# An antibody Fv against an Oceanispirochaeta thioredoxin family protein

The target is a thioredoxin family protein from Oceanispirochaeta.

Target sequence: MIKLTELNDNESLKAMEHGDFSEEILNSAPYVIVIMTQSWCPDWIAQRSVLATMTGRDDLKVYYLEYDKKEYRSDFTYFKETNFSNSLIPYLRYYKNGKFEIDNNFGSRRRINNWLKA

Starting Fv, numbered sequentially along each chain: VH: QVQLQQSAAELARPGASVKMSCKASGYTSGISSYHWIKQRPGQGLEWIGYILIEFGYSEYNQKFRDKTTLTADKSSSTAYMQLSSLTSEDSAVYYCARLDLKEQRNFYWGQGTLVTVSA VL: QAVVTQESALTTSPGETVTLTCRSSTGAVAGGHYANWVQEKPDHLFTGLIGGKSNRAPGVPARFSGSLIGDKAALTITGAQTEDEAIYFCALDINEEWVFGGGTKLTVL

All structures and mutation effects here come from computation, and none has been measured in the laboratory.

## CDR-H2 and CDR-L3

The first candidate, VH L52R, replaces a leucine resting against target Leu13. It is predicted to weaken binding. The arginine keeps that contact and forms a salt bridge with target Glu17, but VL Glu96 loses its salt bridge to target Lys14, and some packing on target Lys14 and Met16 disappears. These losses probably outweigh the new charge pair.

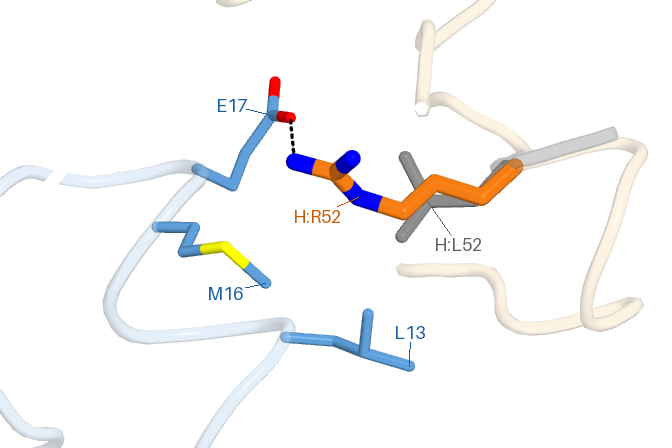
VH L52R beside target Leu13, Met16 and Glu17, with the old side chain gray, the new one orange and target residues blue. In every panel, a dashed line is a polar contact in that particular model; a bond that most other predictions lack is treated as absent in the text.

VL D93Q changes an aspartate that touches and hydrogen-bonds to target His18. The calculation disfavors it. Glutamine still touches the histidine, but the hydrogen bond is gone, as is the salt bridge from VL Glu96 to target Lys14. A longer, neutral side chain seems to suit this spot less well.

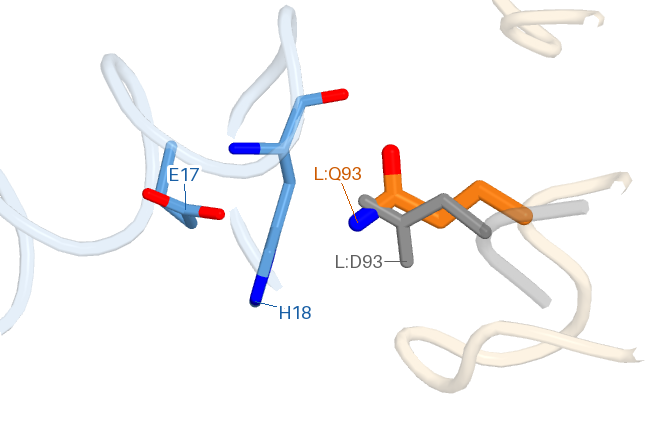
VL D93Q with target Glu17 and His18.

VL D93Y puts an aromatic ring in place of the same partner of target His18. This candidate is expected to be a much weaker binder. The complex cannot be modelled reliably, so crowding by the ring is only a guess.

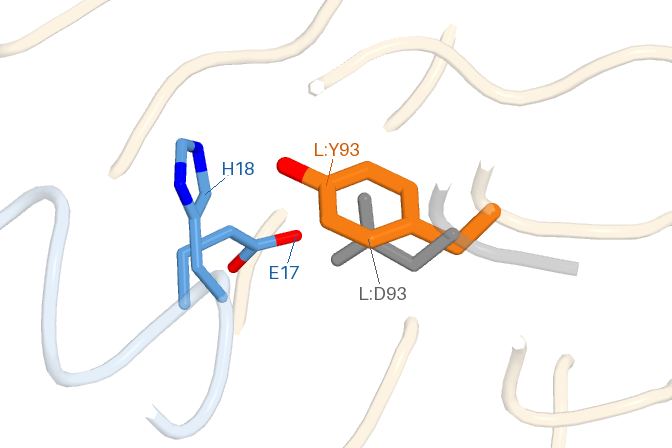
VL D93Y with target Glu17 and His18.

## The VH loops and VL position 93

VH G30R and VH K102H come together. The glycine grazes target Asp75, while the lysine hydrogen-bonds to target Ser74 and lies against Asp75 and Tyr78. Predicted binding is about the same, and the starting Fv remains the current lead. The arginine forms a salt bridge with target Asp75, and the histidine bonds to Asp75 and, through its backbone, Tyr78. Losing the Ser74 bond and the backbone bond from VH Ile31 to Asp75 may cancel these gains.

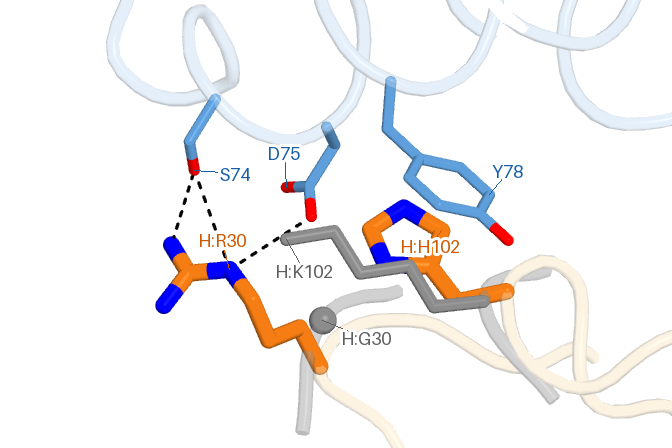
VH K102H and G30R with target Ser74, Asp75 and Tyr78.

VH E59R reverses the charge of a glutamate that contacts target Lys14 and hydrogen-bonds to His18. The mutation is expected to reduce affinity. Arginine hardly reaches target His18, which VH Tyr50 engages instead. A positive charge is plausibly unwelcome beside target Lys14.

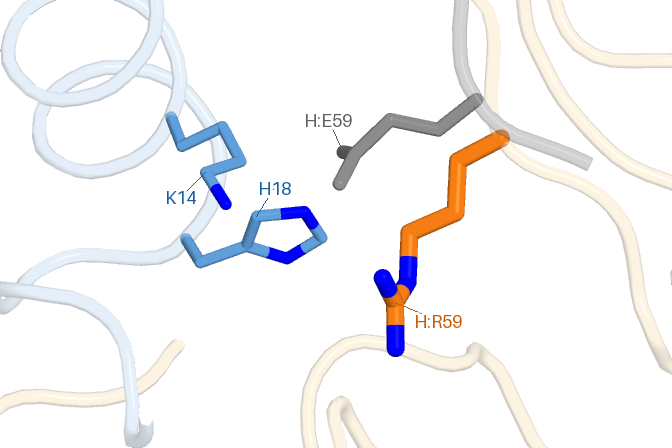
VH E59R with target Lys14 and His18.

The next candidate pairs VH Y57Q with VH R105W. The tyrosine covers target Asn10, Leu13 and Lys14, and the arginine hydrogen-bonds to the backbone of target Met16 and Glu17. The calculation shows no clear preference, so neither mutation is kept. Glutamine hydrogen-bonds to target Asn10, while tryptophan settles against target Tyr78, Thr82 and Asn83. These contacts may offset the loss of the arginine's bonds and of the bond between VL Tyr34 and Asn83.

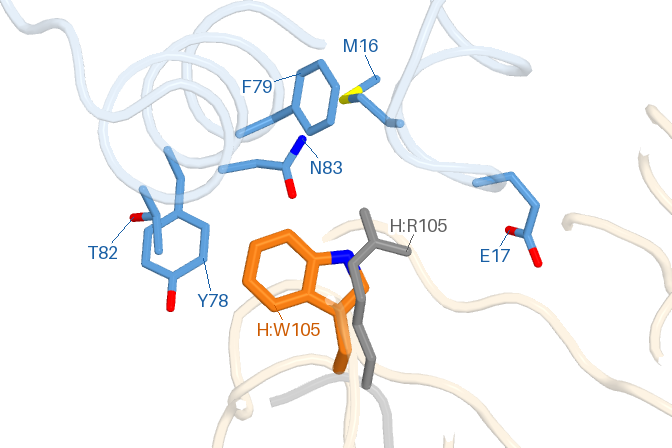
VH R105W with target Met16, Glu17, Tyr78, Phe79, Thr82 and Asn83.

VL D93T swaps the aspartate bonded to target His18 for a small, neutral residue. Weaker binding is predicted. Threonine bonds to the histidine's backbone instead, VL Glu96 stops touching that histidine, and VL Tyr34 loses its bond to target Asn83. Taken with the glutamine and tyrosine results, this suggests that His18 prefers a short carboxylate here.

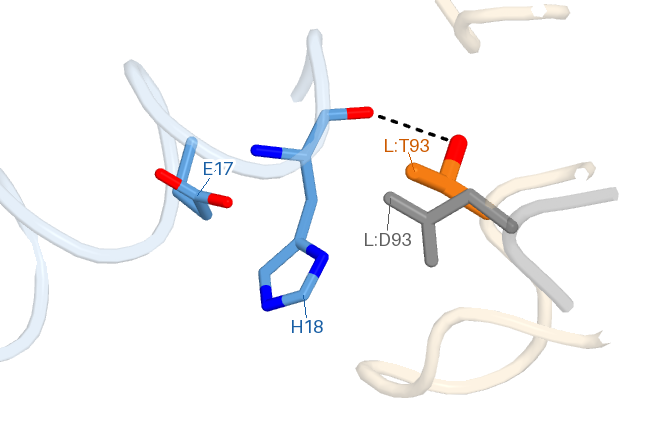
VL D93T with target Glu17 and His18.

## CDR-H3 and the surrounding loops

VH E103G and VL K53R alter two residues with no lasting contact with the target. The pair is favored by the calculation and is carried forward in the current lead. The glycine only brushes target Tyr78 and the arginine target Asn83, while VH Leu101 gains contact with target Glu17. Glycine may let CDR-H3 settle more comfortably, but these light contacts explain little, and neither mutation can be credited alone.

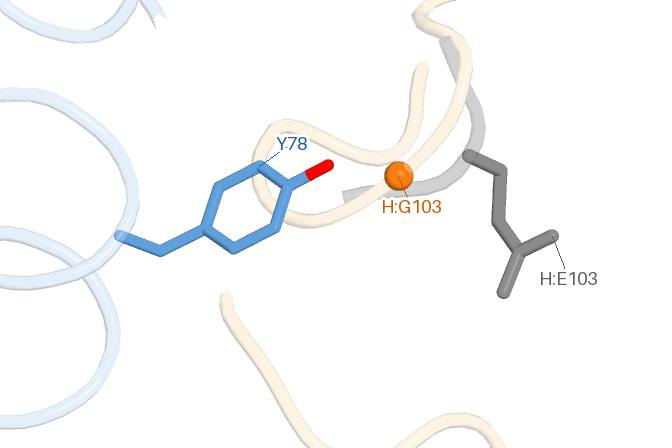
VH E103G with target Tyr78.

VH R105L replaces the arginine bonded to the backbone of target Met16 and Glu17. It is predicted to weaken binding greatly. Leucine finds no stable contact, although VL Tyr34 now touches target Glu17. The likely cause is that a hydrocarbon side chain cannot donate hydrogen bonds to backbone carbonyls, and leucine lacks the alternative packing that tryptophan found.

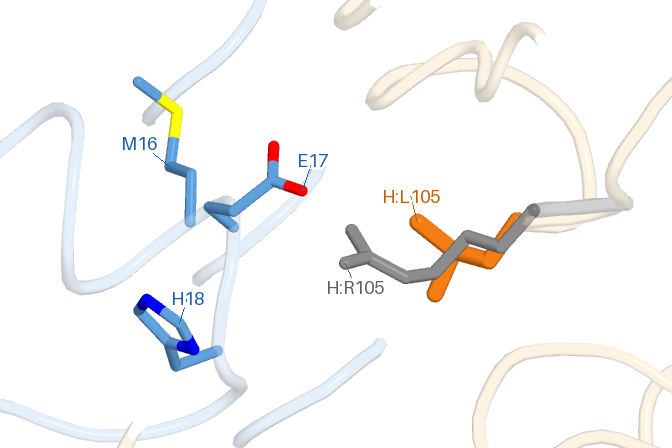
VH R105L with target Met16, Glu17 and His18.

VH Y57F and VH R105H change the tyrosine now lying on target Asn10 and Lys14 and that same backbone-binding arginine. The candidate is expected to be a weaker binder than the current lead. Phenylalanine preserves the tyrosine's contacts, whereas histidine bonds to the backbone of target Met16 alone. The missing Glu17 bond may be responsible, despite gains elsewhere, though the two mutations are not tested separately.

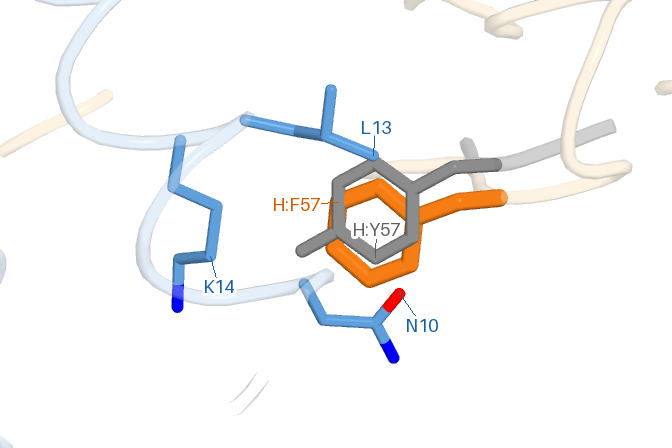
VH Y57F with target Asn10, Leu13 and Lys14.

VH L99P and VL G32I affect residues that merely skim target Glu17 and His18, respectively. The calculation strongly disfavors the combination. No dependable structure emerges, so contacts offer no explanation. Adding a proline or removing a glycine could each distort a loop.

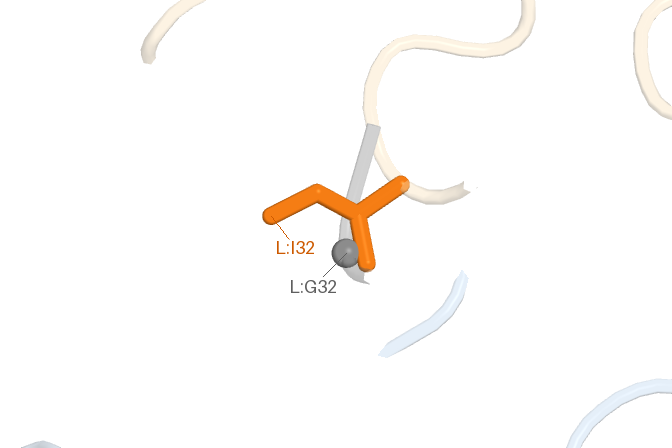
VL G32I, with no target residue close enough to be drawn.

## Loops around target Leu13 to Gly19

VH G30K is combined with VH Y50M. The glycine sits at the fringe of target Asp75, and the tyrosine leans on target Glu17. Together the mutations are expected to reduce affinity. Lysine only grazes target Glu71 and Asp75, and methionine keeps the Glu17 contact. Nearby, VH Lys102 gains a salt bridge to Asp75 while VH Ile31 loses its backbone bond to it. With other contacts shifting both ways, no single cause stands out.

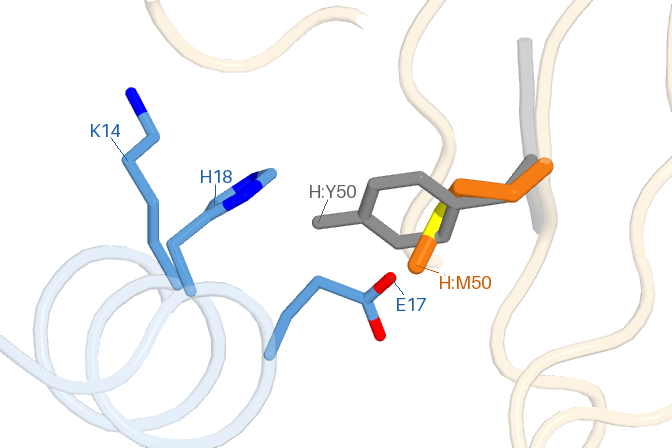
VH Y50M with target Lys14, Glu17 and His18.

VL Y34H and VL D93P replace two neighbors of target His18. The aspartate hydrogen-bonds to it, and the tyrosine also touches target Gly19 and bonds to Asn83. A large drop in affinity is predicted. The new histidine retains the tyrosine's contacts, but proline makes no bond to His18, and VH Glu59 loses its hold on target Lys14 and His18. VL Glu96 also ends up near the like-charged target Glu24. The result fits the other losses of VL Asp93, though either mutation may contribute.

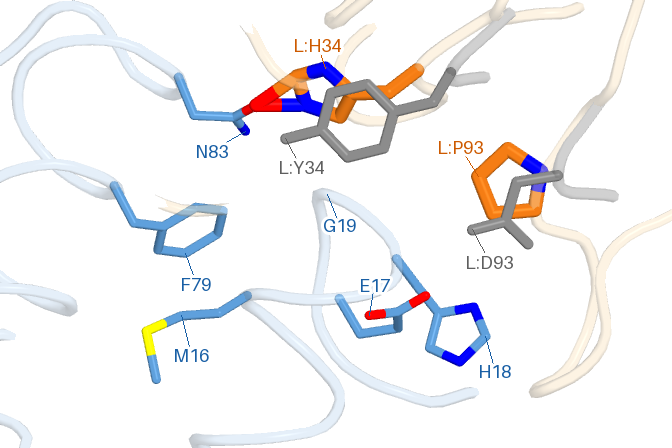
VL Y34H and D93P with target Met16, Glu17, His18, Gly19, Phe79 and Asn83.

VH L52F enlarges the hydrophobic residue against target Leu13. It is predicted to strengthen binding, and this candidate becomes the current lead. Phenylalanine stays on Leu13, VH Ile31 gains contact with target Leu13 and Tyr72, and VH Tyr50 takes over the hydrogen bond to target His18 from VH Glu59. The ring probably fills this nonpolar patch more fully, without the charge that arginine brought.

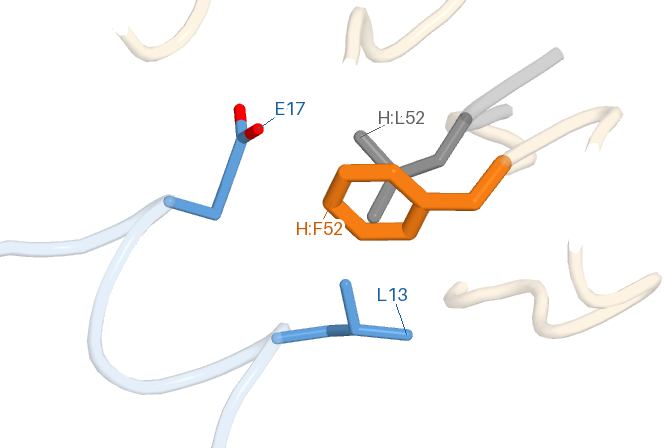
VH L52F with target Leu13 and Glu17.

VH I31W and VH F52W put two tryptophans into that patch. Both old residues touch target Leu13, and the isoleucine also meets target Tyr72 and Asp75, bonding to the latter through its backbone. The candidate is disfavored by the calculation. VH Trp31 adds target Glu71 and VH Trp52 adds target Met16 and Glu17, but VH Tyr50 loses target His18 and VH Phe55 loses Glu71. The larger rings seem to gain contacts at their neighbors' expense.

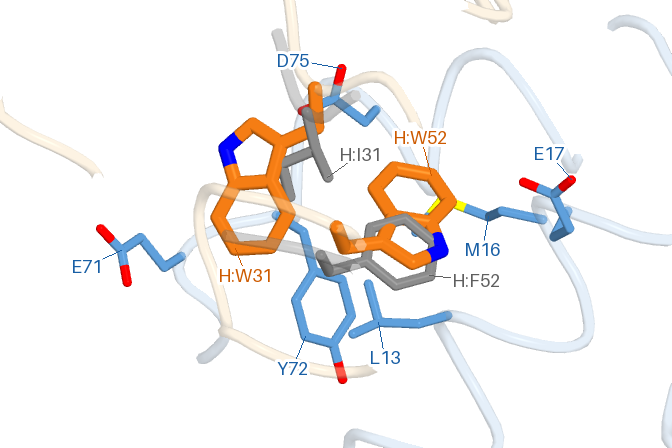
VH I31W and F52W with target Leu13, Met16, Glu17, Glu71, Tyr72 and Asp75.

## CDR-L1 and CDR-H3

VL G32R adds a long side chain where the current lead makes no persistent target contact. Expected affinity is essentially unchanged, and the glycine stays. The arginine does not engage the target either, presumably because it faces solvent.

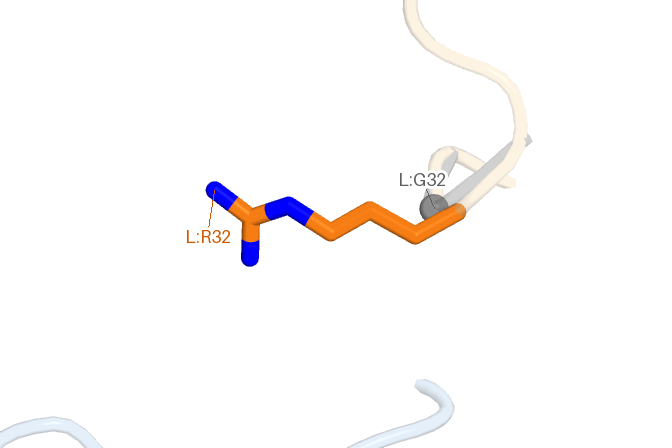
VL G32R, with no target residue near enough to be shown.

VH K102E reverses the charge of the lysine that bonds to target Ser74 and rests on Asp75 and Tyr78. The mutation is predicted to weaken binding. Glutamate keeps all these contacts but brings its negative charge close to Asp75, making repulsion the likely reason. VH Ile31 also loses touch with target Leu13.

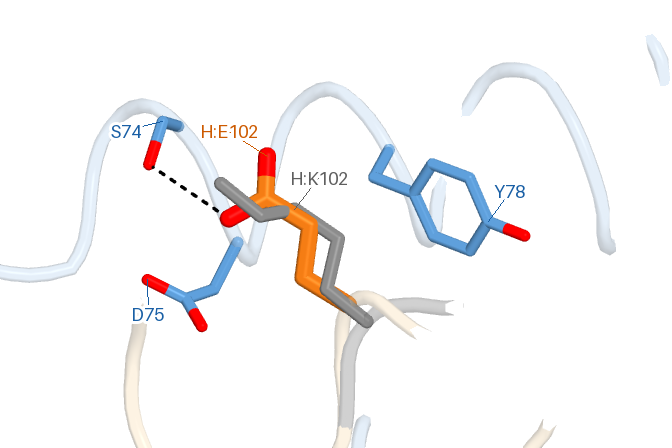
VH K102E with target Ser74, Asp75 and Tyr78.

## The whole interface

The best design overall carries VH L52F, VH E103G and VL K53R. It is expected to be a much stronger binder than the starting Fv, and its interface is modelled with confidence.

Final Fv: VH: QVQLQQSAAELARPGASVKMSCKASGYTSGISSYHWIKQRPGQGLEWIGYIFIEFGYSEYNQKFRDKTTLTADKSSSTAYMQLSSLTSEDSAVYYCARLDLKGQRNFYWGQGTLVTVSA VL: QAVVTQESALTTSPGETVTLTCRSSTGAVAGGHYANWVQEKPDHLFTGLIGGRSNRAPGVPARFSGSLIGDKAALTITGAQTEDEAIYFCALDINEEWVFGGGTKLTVL

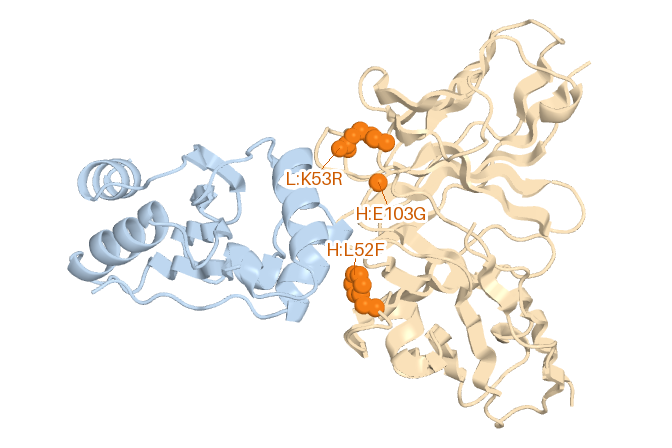
The final complex, with the target pale blue, the Fv pale orange and side chains that differ from the start as orange spheres.

The predictions favor a binder that covers target Leu13 with hydrophobic and aromatic side chains, here VH Ile31, Phe52, Phe55 and Tyr57. At VH position 52, phenylalanine is preferred to leucine, and leucine to arginine.

Beside that patch, the favored contacts are polar. Target Glu17 takes hydrogen bonds from VH Ser33, VH His35 and VL Trp98. Target Lys14 pairs with the acidic VH Glu59 and VL Glu96. Target His18 is held by VH Tyr50, VL Tyr34 and VL Asp93, whose short carboxylate is preferred to every replacement tried.

In CDR-H3, the calculation favors a long hydrogen-bond donor, VH Arg105, at the backbone of target Met16 and Glu17, although tryptophan holds level in one double mutant. It also favors lysine over glutamate at VH position 102, near target Asp75. In the final model, the adjacent VH Gly103 bonds through its backbone to target Tyr78.

The predictions argue against reversing the charge at VH position 59 or 102, placing leucine at VH position 105, and putting tryptophans at both VH positions 31 and 52. Both candidates with a new proline also fare poorly, though each carries a second mutation. An added contact is not expected to help by itself, especially when it displaces a neighbor's.